The binder covers a patch on a bacterial ABM domain-containing protein, made up of a helical stretch, the strands beside it and one loop residue. All structures and binding outcomes here are computed predictions, and none has been tested by experiment.

Target sequence: MIKVVFTYRTTKKDLPELMEKFAESGRNPKFHSEVTNQKIEMFQRTDGEDVYIVLDIYYNSREEFEERTRFERSLPEWNALWFVPDIKHTEVSVDVFDVL

Starting binder, a helical miniprotein of 90 residues: RSVLERMADILEENGPRALYEFVEEYARREPDPGRILLMAVIYLIQLGVATEEDQELYMAEFFKYMGGEPVDAEEVLDLARRIVERYEAQ

Backbone model:
């Protein structure tokens, strides 16, 4: 089992837009496949006007995470959601951990 | 302009009570207001008066929404009201 830690940075003003992307990513049936996460945890840290969202996503293996990522990026609707021309957040890091 | 952009403007120009009043009216008109109510609470939590219990309730409803489950719109609207009332009381 692995944990993937996504760290995003946005602003207080733009935080709802980022949260909408997370919600749409989870709820849209077009984004569902047999290869999916086992668990998601979400955390927030505020530093002045900067807001950090940390998303811990658990997968059975690195191969399942890679397969899920490839599935997502193969979808025009996913790319239209996440890779818009005027992105108001930053993906600060993506870190992969083995769960001991 | 999108509803979300209007909400940001209302909060900035008219304050939290005005944002609450806007989403209360929105919830009366809209058959499925959960998305907008959750986004309003995101703005209101940032006022710095939300309790740990408030944030837990918000996150529980947000994860329901993300999973495609119905949001308890009355509960989220009441949460928004409580945060605004607490902000006004300080």

Every edit is to the binder. Each variant is made from, and compared with, the reference: the best design so far, initially the starting one.

What does p.Phe62Asn do, replacing a ring in helix 4 that rests on target Met19, Ala23 and Met42? It is predicted to weaken binding greatly. The variant cannot be placed reliably on the target, probably because a small, polar amide is a poor cover for this nonpolar patch.

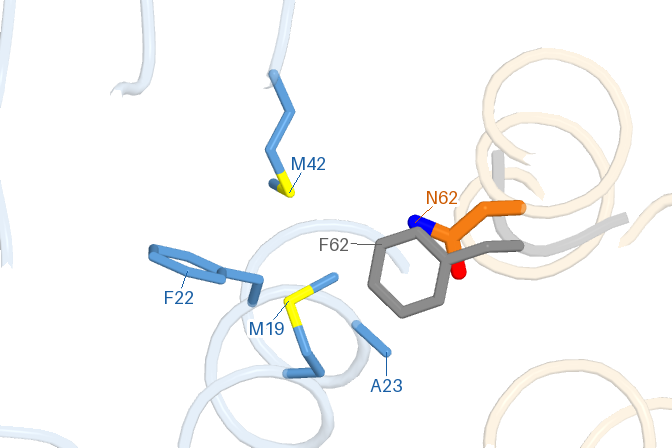
The site of p.Phe62Asn, with the old side chain gray, the new one orange, and target Met19, Phe22, Ala23 and Met42 blue. In every panel, a dashed line is a polar contact in that particular model; a bond that most other predictions lack is treated as absent in the text.

How does p.Gln46Ile fare in helix 3, where glutamine touches target Lys12 and hydrogen-bonds to its backbone? Predicted affinity increases, and this variant becomes the reference. Isoleucine gives up the hydrogen bond but fits against target Lys12, Leu15 and Gln44, while binder Met39 gains contact with target Met19. The broader packing may outweigh the lost bond.

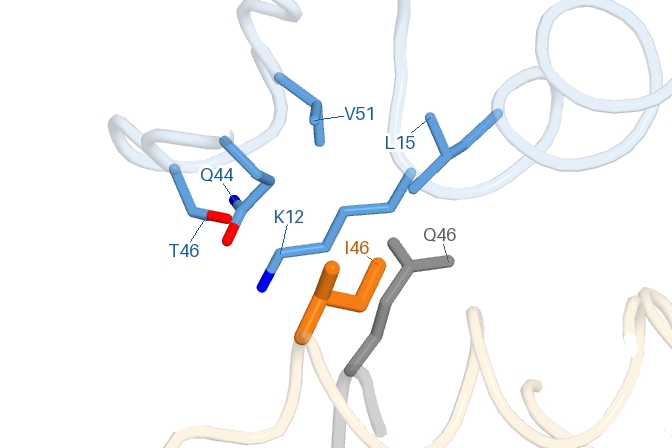
The edit p.Gln46Ile beside target Lys12, Leu15 and Gln44.

What follows from p.Arg35Glu, at a helix 3 arginine that forms a salt bridge with target Glu20? Predicted affinity decreases sharply. The new glutamate sits near that same target residue, so an attraction has probably become a repulsion.

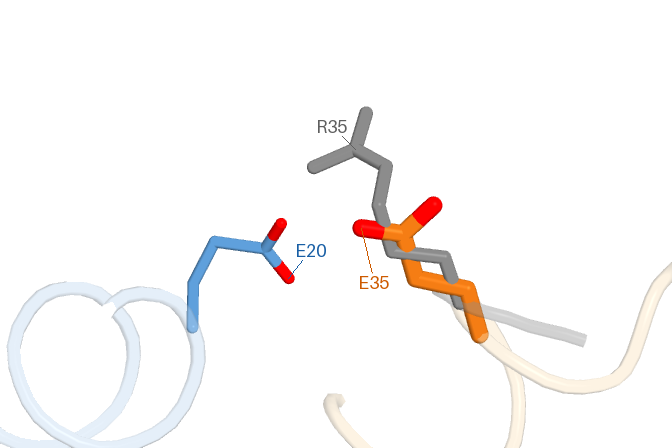
The edit p.Arg35Glu beside target Glu20.

What happens when p.Leu4Arg and p.Tyr65Asp come together? In helix 1, Leu4 touches target Glu20; in helix 4, Tyr65 lies against target Ala23 and Arg27, and its backbone hydrogen-bonds to the latter. The pair is predicted to weaken binding greatly. Arg4 touches target Pro16 and forms a salt bridge with target Glu17, and Asp65 forms another with target Arg27. Binder Arg35 pairs with target Glu24 but also nears the positive charge of target Arg27. Meanwhile, binder Met39 and Ile42 lose target Met19, and binder Ile46 loses target Gln44. The new salt bridges seem not to repay the lost packing, though neither edit can be blamed alone.

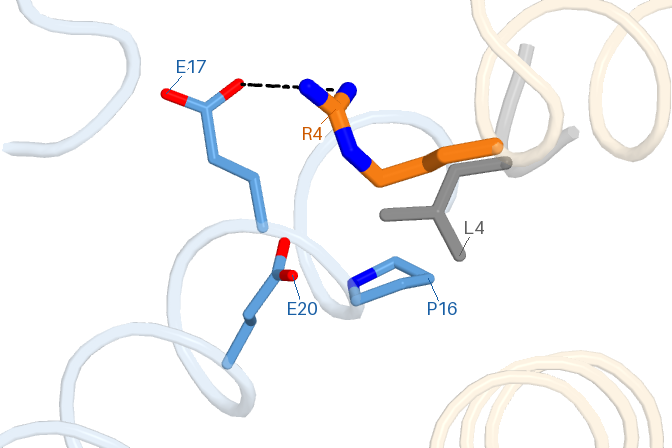
The edit p.Leu4Arg beside target Pro16, Glu17 and Glu20.

What about p.Arg35Tyr with p.Tyr65Lys, replacing the charged partner of target Glu20 and the ring on target Ala23 and Arg27? Predicted affinity decreases steeply, and no dependable model of the complex emerges. Losing the salt bridge could contribute, as could putting lysine near the target's positive Arg27.

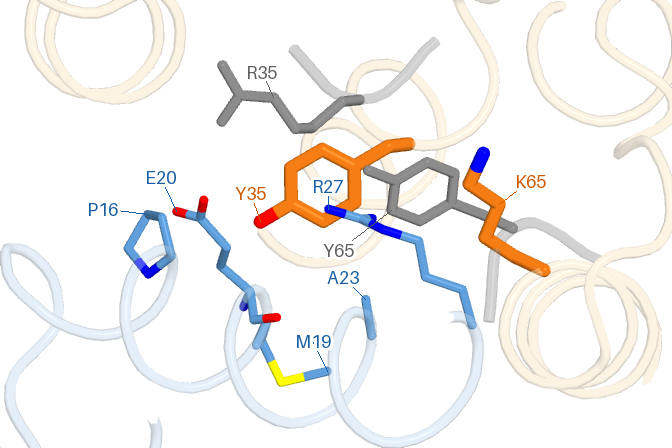
The edits p.Arg35Tyr and p.Tyr65Lys with target Glu20, Ala23 and Arg27.

How does p.Arg35Asp compare, putting a short acid in place of the arginine paired with target Glu20? It is predicted to weaken binding. Aspartate makes no lasting target contact. The penalty is smaller than with glutamate, perhaps because the shorter side chain loses the salt bridge without bringing its charge so near the target's.

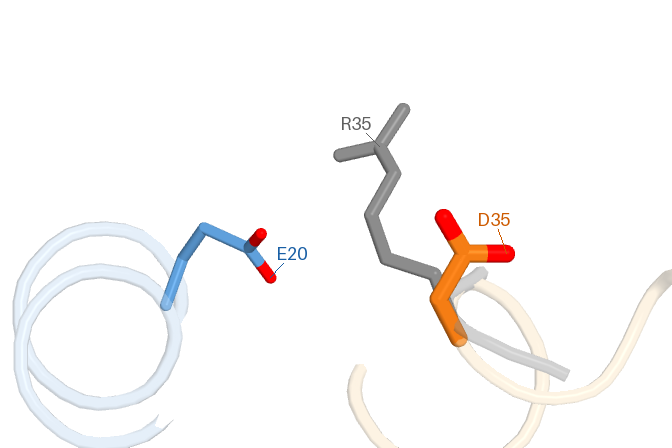
The edit p.Arg35Asp beside target Glu20.

What comes of combining p.Phe62Tyr and p.Met66Ile? Phe62 covers target Met19, Ala23 and Met42; Met66, a helical turn along, touches target Ala23 and Gly26 and shares a backbone-to-backbone hydrogen bond with target Arg27. Predicted affinity decreases greatly. Tyr62 keeps the ring's contacts and adds hydrogen bonds to the backbone of target Met19 and Ala23. Ile66 keeps its packing partners but loses the backbone bond, a possible cause that this pair alone cannot establish.

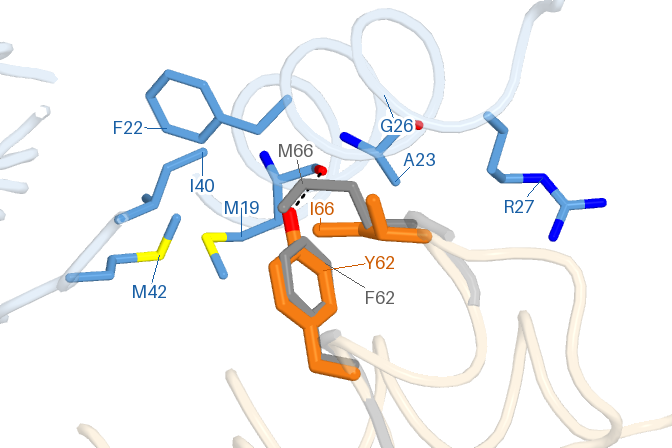
The edits p.Phe62Tyr and p.Met66Ile with target Met19, Ala23, Gly26 and Arg27.

And if p.Met66Ile, at that site by target Ala23, Gly26 and Arg27, accompanies p.Ile46Tyr, where isoleucine meets target Lys12, Leu15 and Gln44? This combination is predicted to weaken binding severely. No trustworthy bound arrangement is found. Tyrosine may be too bulky here, but its effect cannot be separated from that of the other edit.

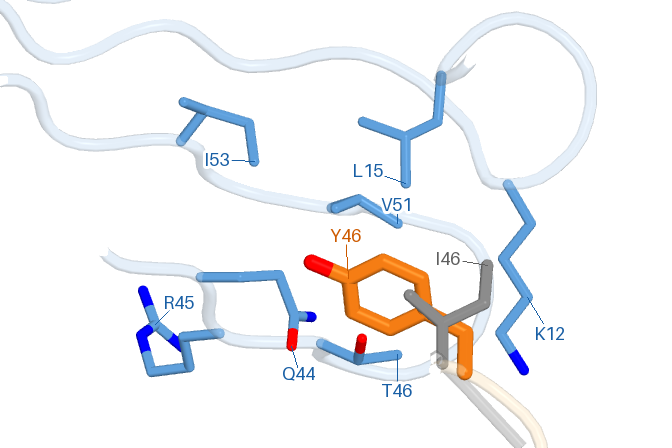
The edit p.Ile46Tyr, overlaid on the reference's pose, near target Lys12, Leu15 and Gln44.

What does p.Met66Ile do alone, given methionine's contacts with target Ala23 and Gly26 and its backbone bond to target Arg27? Predicted affinity again decreases greatly, so this edit could account for both preceding results. Isoleucine still touches target Ala23 and Gly26, but the backbone bond is gone, and binder Ile42 loses target Pro16 and Met19. A side chain that branches next to the backbone may seat the binder differently from flexible methionine.

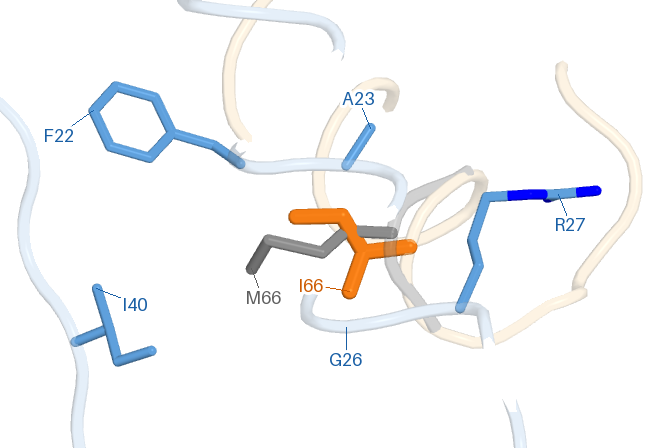
The edit p.Met66Ile beside target Ala23, Gly26 and Arg27.

What is the effect of p.Arg86Lys, at a helix 5 arginine with no persistent target contact? Predicted affinity is essentially unchanged, and the reference stays. Lysine also makes no stable contact, and keeping the same charge away from the interface probably disturbs little.

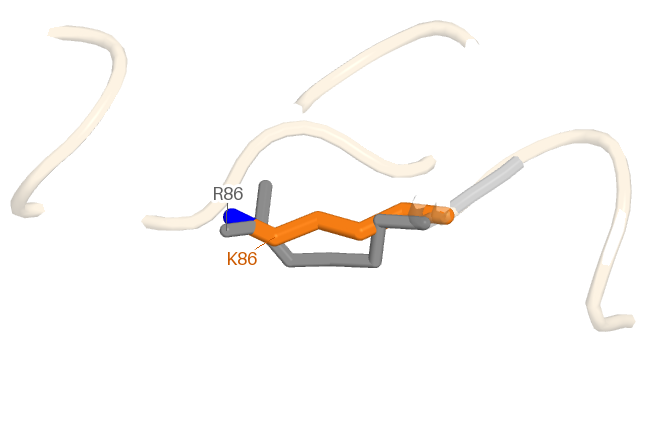
The edit p.Arg86Lys, with no target residue near enough to draw.

How does p.Met39Ile turn out in helix 3, where methionine spans target Pro16, Met19 and Glu20? It is predicted to weaken binding. Isoleucine retains target Pro16 and Glu20 but misses Met19. Binder Ile42 also loses target Pro16 and Met19, and binder Tyr43 stops resting on target Lys13. Methionine's reach seems to help its neighbours settle too.

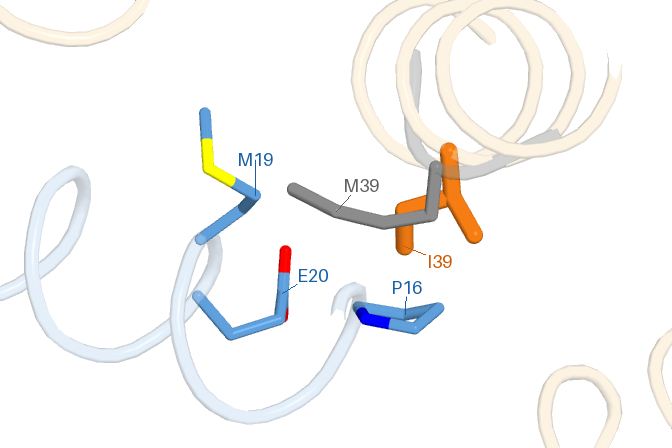
The edit p.Met39Ile beside target Pro16, Met19 and Glu20.

What do p.Tyr65Glu and p.Met66Phe do to two neighbours that together cover target Ala23, Gly26 and Arg27? Predicted affinity decreases sharply. Glu65 touches target Ala23 and forms a salt bridge with target Arg27, while Phe66 meets target Gly26 and Ile40. Both backbone hydrogen bonds to target Arg27 disappear, binder Arg35 approaches that residue's like charge, and binder Ile46 loses target Gln44. The original fit may be worth more than an added charge pair.

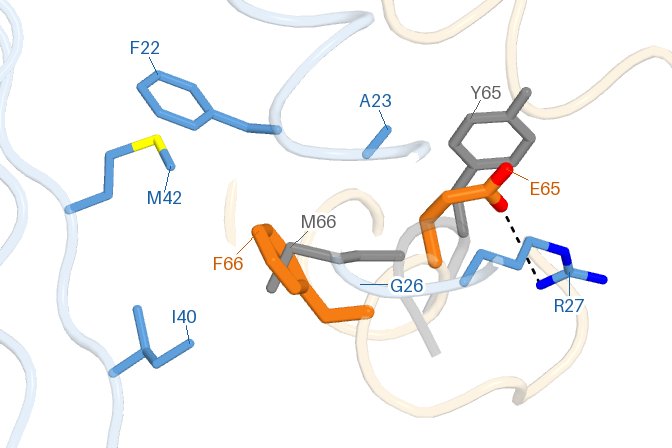
The edits p.Tyr65Glu and p.Met66Phe with target Ala23, Gly26, Arg27 and Ile40.

What results from p.Tyr43Gly with p.Ile46Gln? In helix 3, Tyr43 lies on target Lys13 and Pro16 and hydrogen-bonds to the lysine's backbone, while Ile46 touches target Lys12, Leu15 and Gln44. The pair is predicted to strengthen binding, and both edits pass into the reference. Gly43 only grazes target Pro16; the restored Gln46 touches target Lys12 and Leu15 and hydrogen-bonds to target Gln44. Helix 1 of the binder gains contacts: Glu5 forms a salt bridge with target Lys88, Asp9 forms one with target Lys13, and Glu12 leans on that same lysine. Removing the bulky ring plausibly gives this helix access to the target.

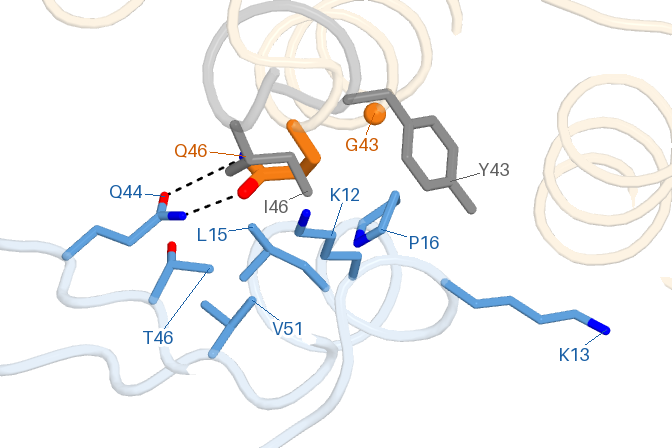
The edits p.Tyr43Gly and p.Ile46Gln with target Lys12, Lys13, Pro16 and Gln44.

How do p.Glu5Phe and p.Phe63Ile fare together? Glu5 pairs with target Lys88 but also sits near the like-charged target Glu17, and Phe63 in helix 4 just brushes target Ile40. Predicted affinity decreases greatly. Phe5 has no lasting contact, whereas Ile63 meets target Glu41 and Met42. Binder Phe62 gains target Phe22 and Met42, and binder Arg35 pairs with target Glu24, but binder Ala8, Asp9 and Glu12 all lose target Lys13. The release of helix 1 may outweigh the gains.

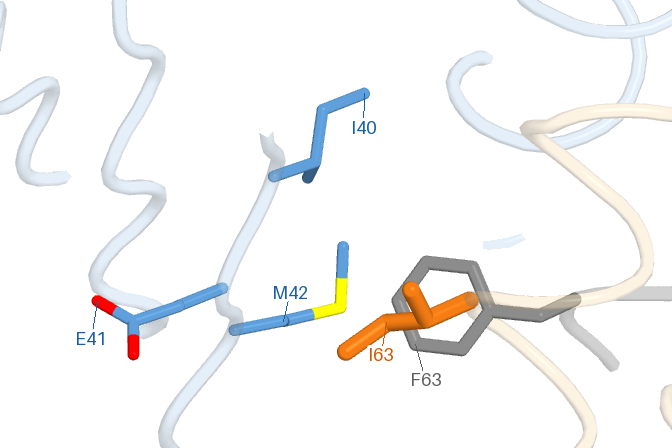
The edit p.Phe63Ile beside target Ile40, Glu41 and Met42.

What if those same residues, by target Lys88 and Ile40 respectively, undergo p.Glu5Leu and p.Phe63Val? These edits too are predicted to weaken binding greatly. Val63 rests on target Ile40, Leu5 finds no stable partner, and the same gains and losses appear elsewhere. Helix 1 again seems to disengage, though either edit could be responsible.

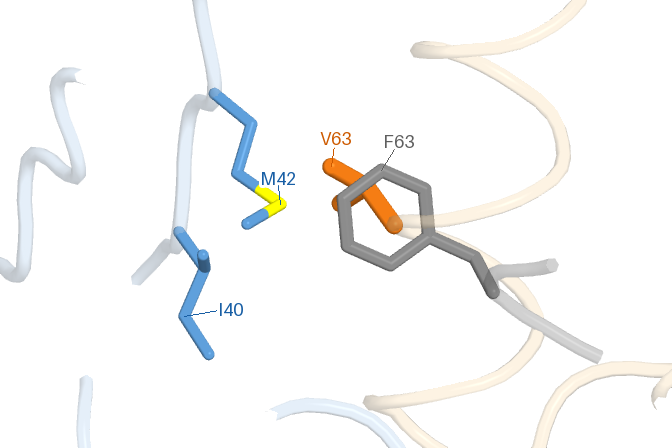
The edit p.Phe63Val beside target Ile40 and Met42.

Where does p.Phe62Tyr lead when joined by p.Gly68Thr? In this reference Phe62 covers target Met19 and Ala23, and Gly68, in a loop, skims target Arg27. Predicted affinity stays about level, and neither edit is kept. Tyr62 adds contact with target Met42 and hydrogen bonds to the backbone of target Met19 and Ala23. Thr68 rests on target Arg27, and binder Met66 gains target Phe22. The site appears to accept either ring, with the new bonds perhaps only repaying the cost of taking a hydroxyl out of water.

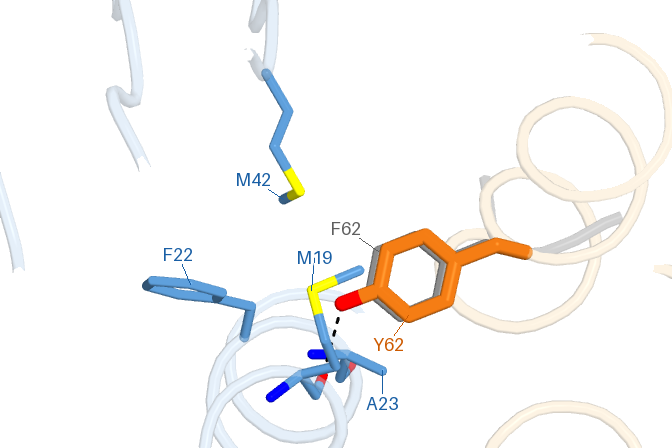
The edit p.Phe62Tyr beside target Met19, Ala23 and Met42.

What about p.Ala8Gly with p.Arg35His, where alanine touches target Lys13 and arginine pairs with target Glu20? Predicted affinity decreases. Gly8 loses its contact, and His35 offers target Glu20 a hydrogen bond in place of the salt bridge. Shorter and mostly uncharged, histidine is probably a poorer partner, although glycine could also loosen helix 1.

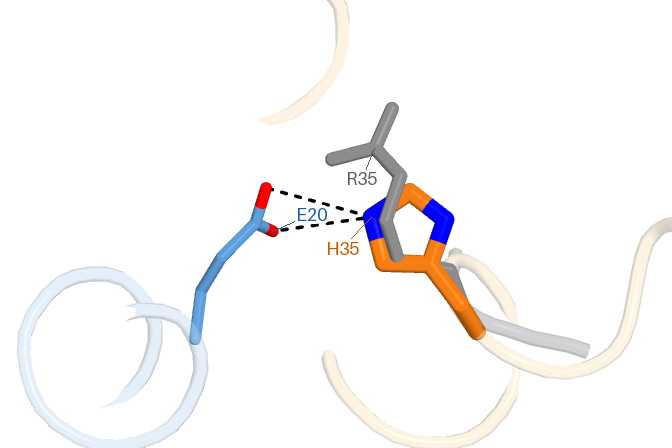
The edit p.Arg35His beside target Glu20.

What does p.Phe63Leu do, replacing the ring that lightly touches target Ile40? It is predicted to weaken binding greatly. Leucine makes no consistent target contact, and binder Glu12 no longer rests against target Lys13. These small changes do not explain so large an effect.

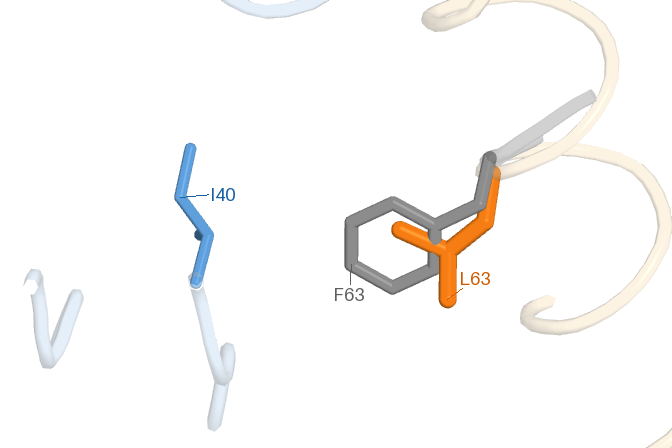
The edit p.Phe63Leu beside target Ile40.

The best design overall is the variant made by p.Tyr43Gly and p.Ile46Gln. Because position 46 returns to glutamine, it differs from the start only by p.Tyr43Gly, and that single edit greatly increases predicted affinity over the start.

Final sequence: RSVLERMADILEENGPRALYEFVEEYARREPDPGRILLMAVIGLIQLGVATEEDQELYMAEFFKYMGGEPVDAEEVLDLARRIVERYEAQ

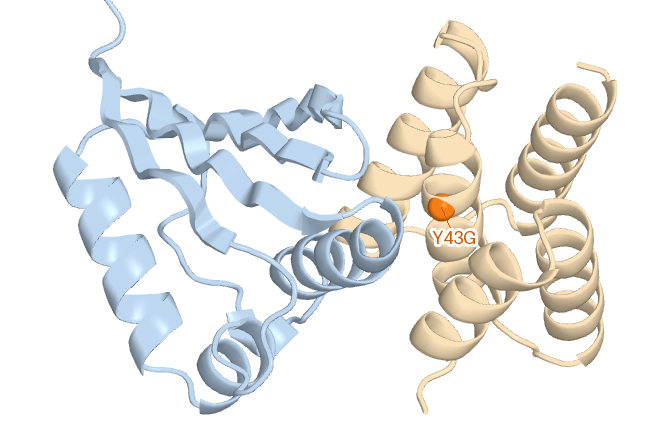
The final complex, with the target pale blue, the binder pale orange and the position changed by p.Tyr43Gly shown as orange spheres.

Against this target, the predictions favor a nonpolar centre, with binder Met39, Ile42, Tyr58, Met59 and Phe62 covering target Leu15, Pro16, Met19, Ala23 and Met42. They prefer an aromatic ring at binder position 62 and long, flexible methionines at 39 and 66, with Tyr65 and Met66 keeping their backbone hydrogen bonds to target Arg27. Phenylalanine is preferred at 63 despite its slight contact, while 46 accommodates glutamine or isoleucine.

Around that centre, they favor arginine at binder position 35 opposite target Glu20, glycine at 43, and acidic side chains at 5, 9 and 12 facing target Lys88 and Lys13. They argue against an acid at 35, isoleucine at 39 or 66, a small polar residue at 62, tyrosine at 43, and new salt bridges that come at the expense of existing packing and backbone bonds.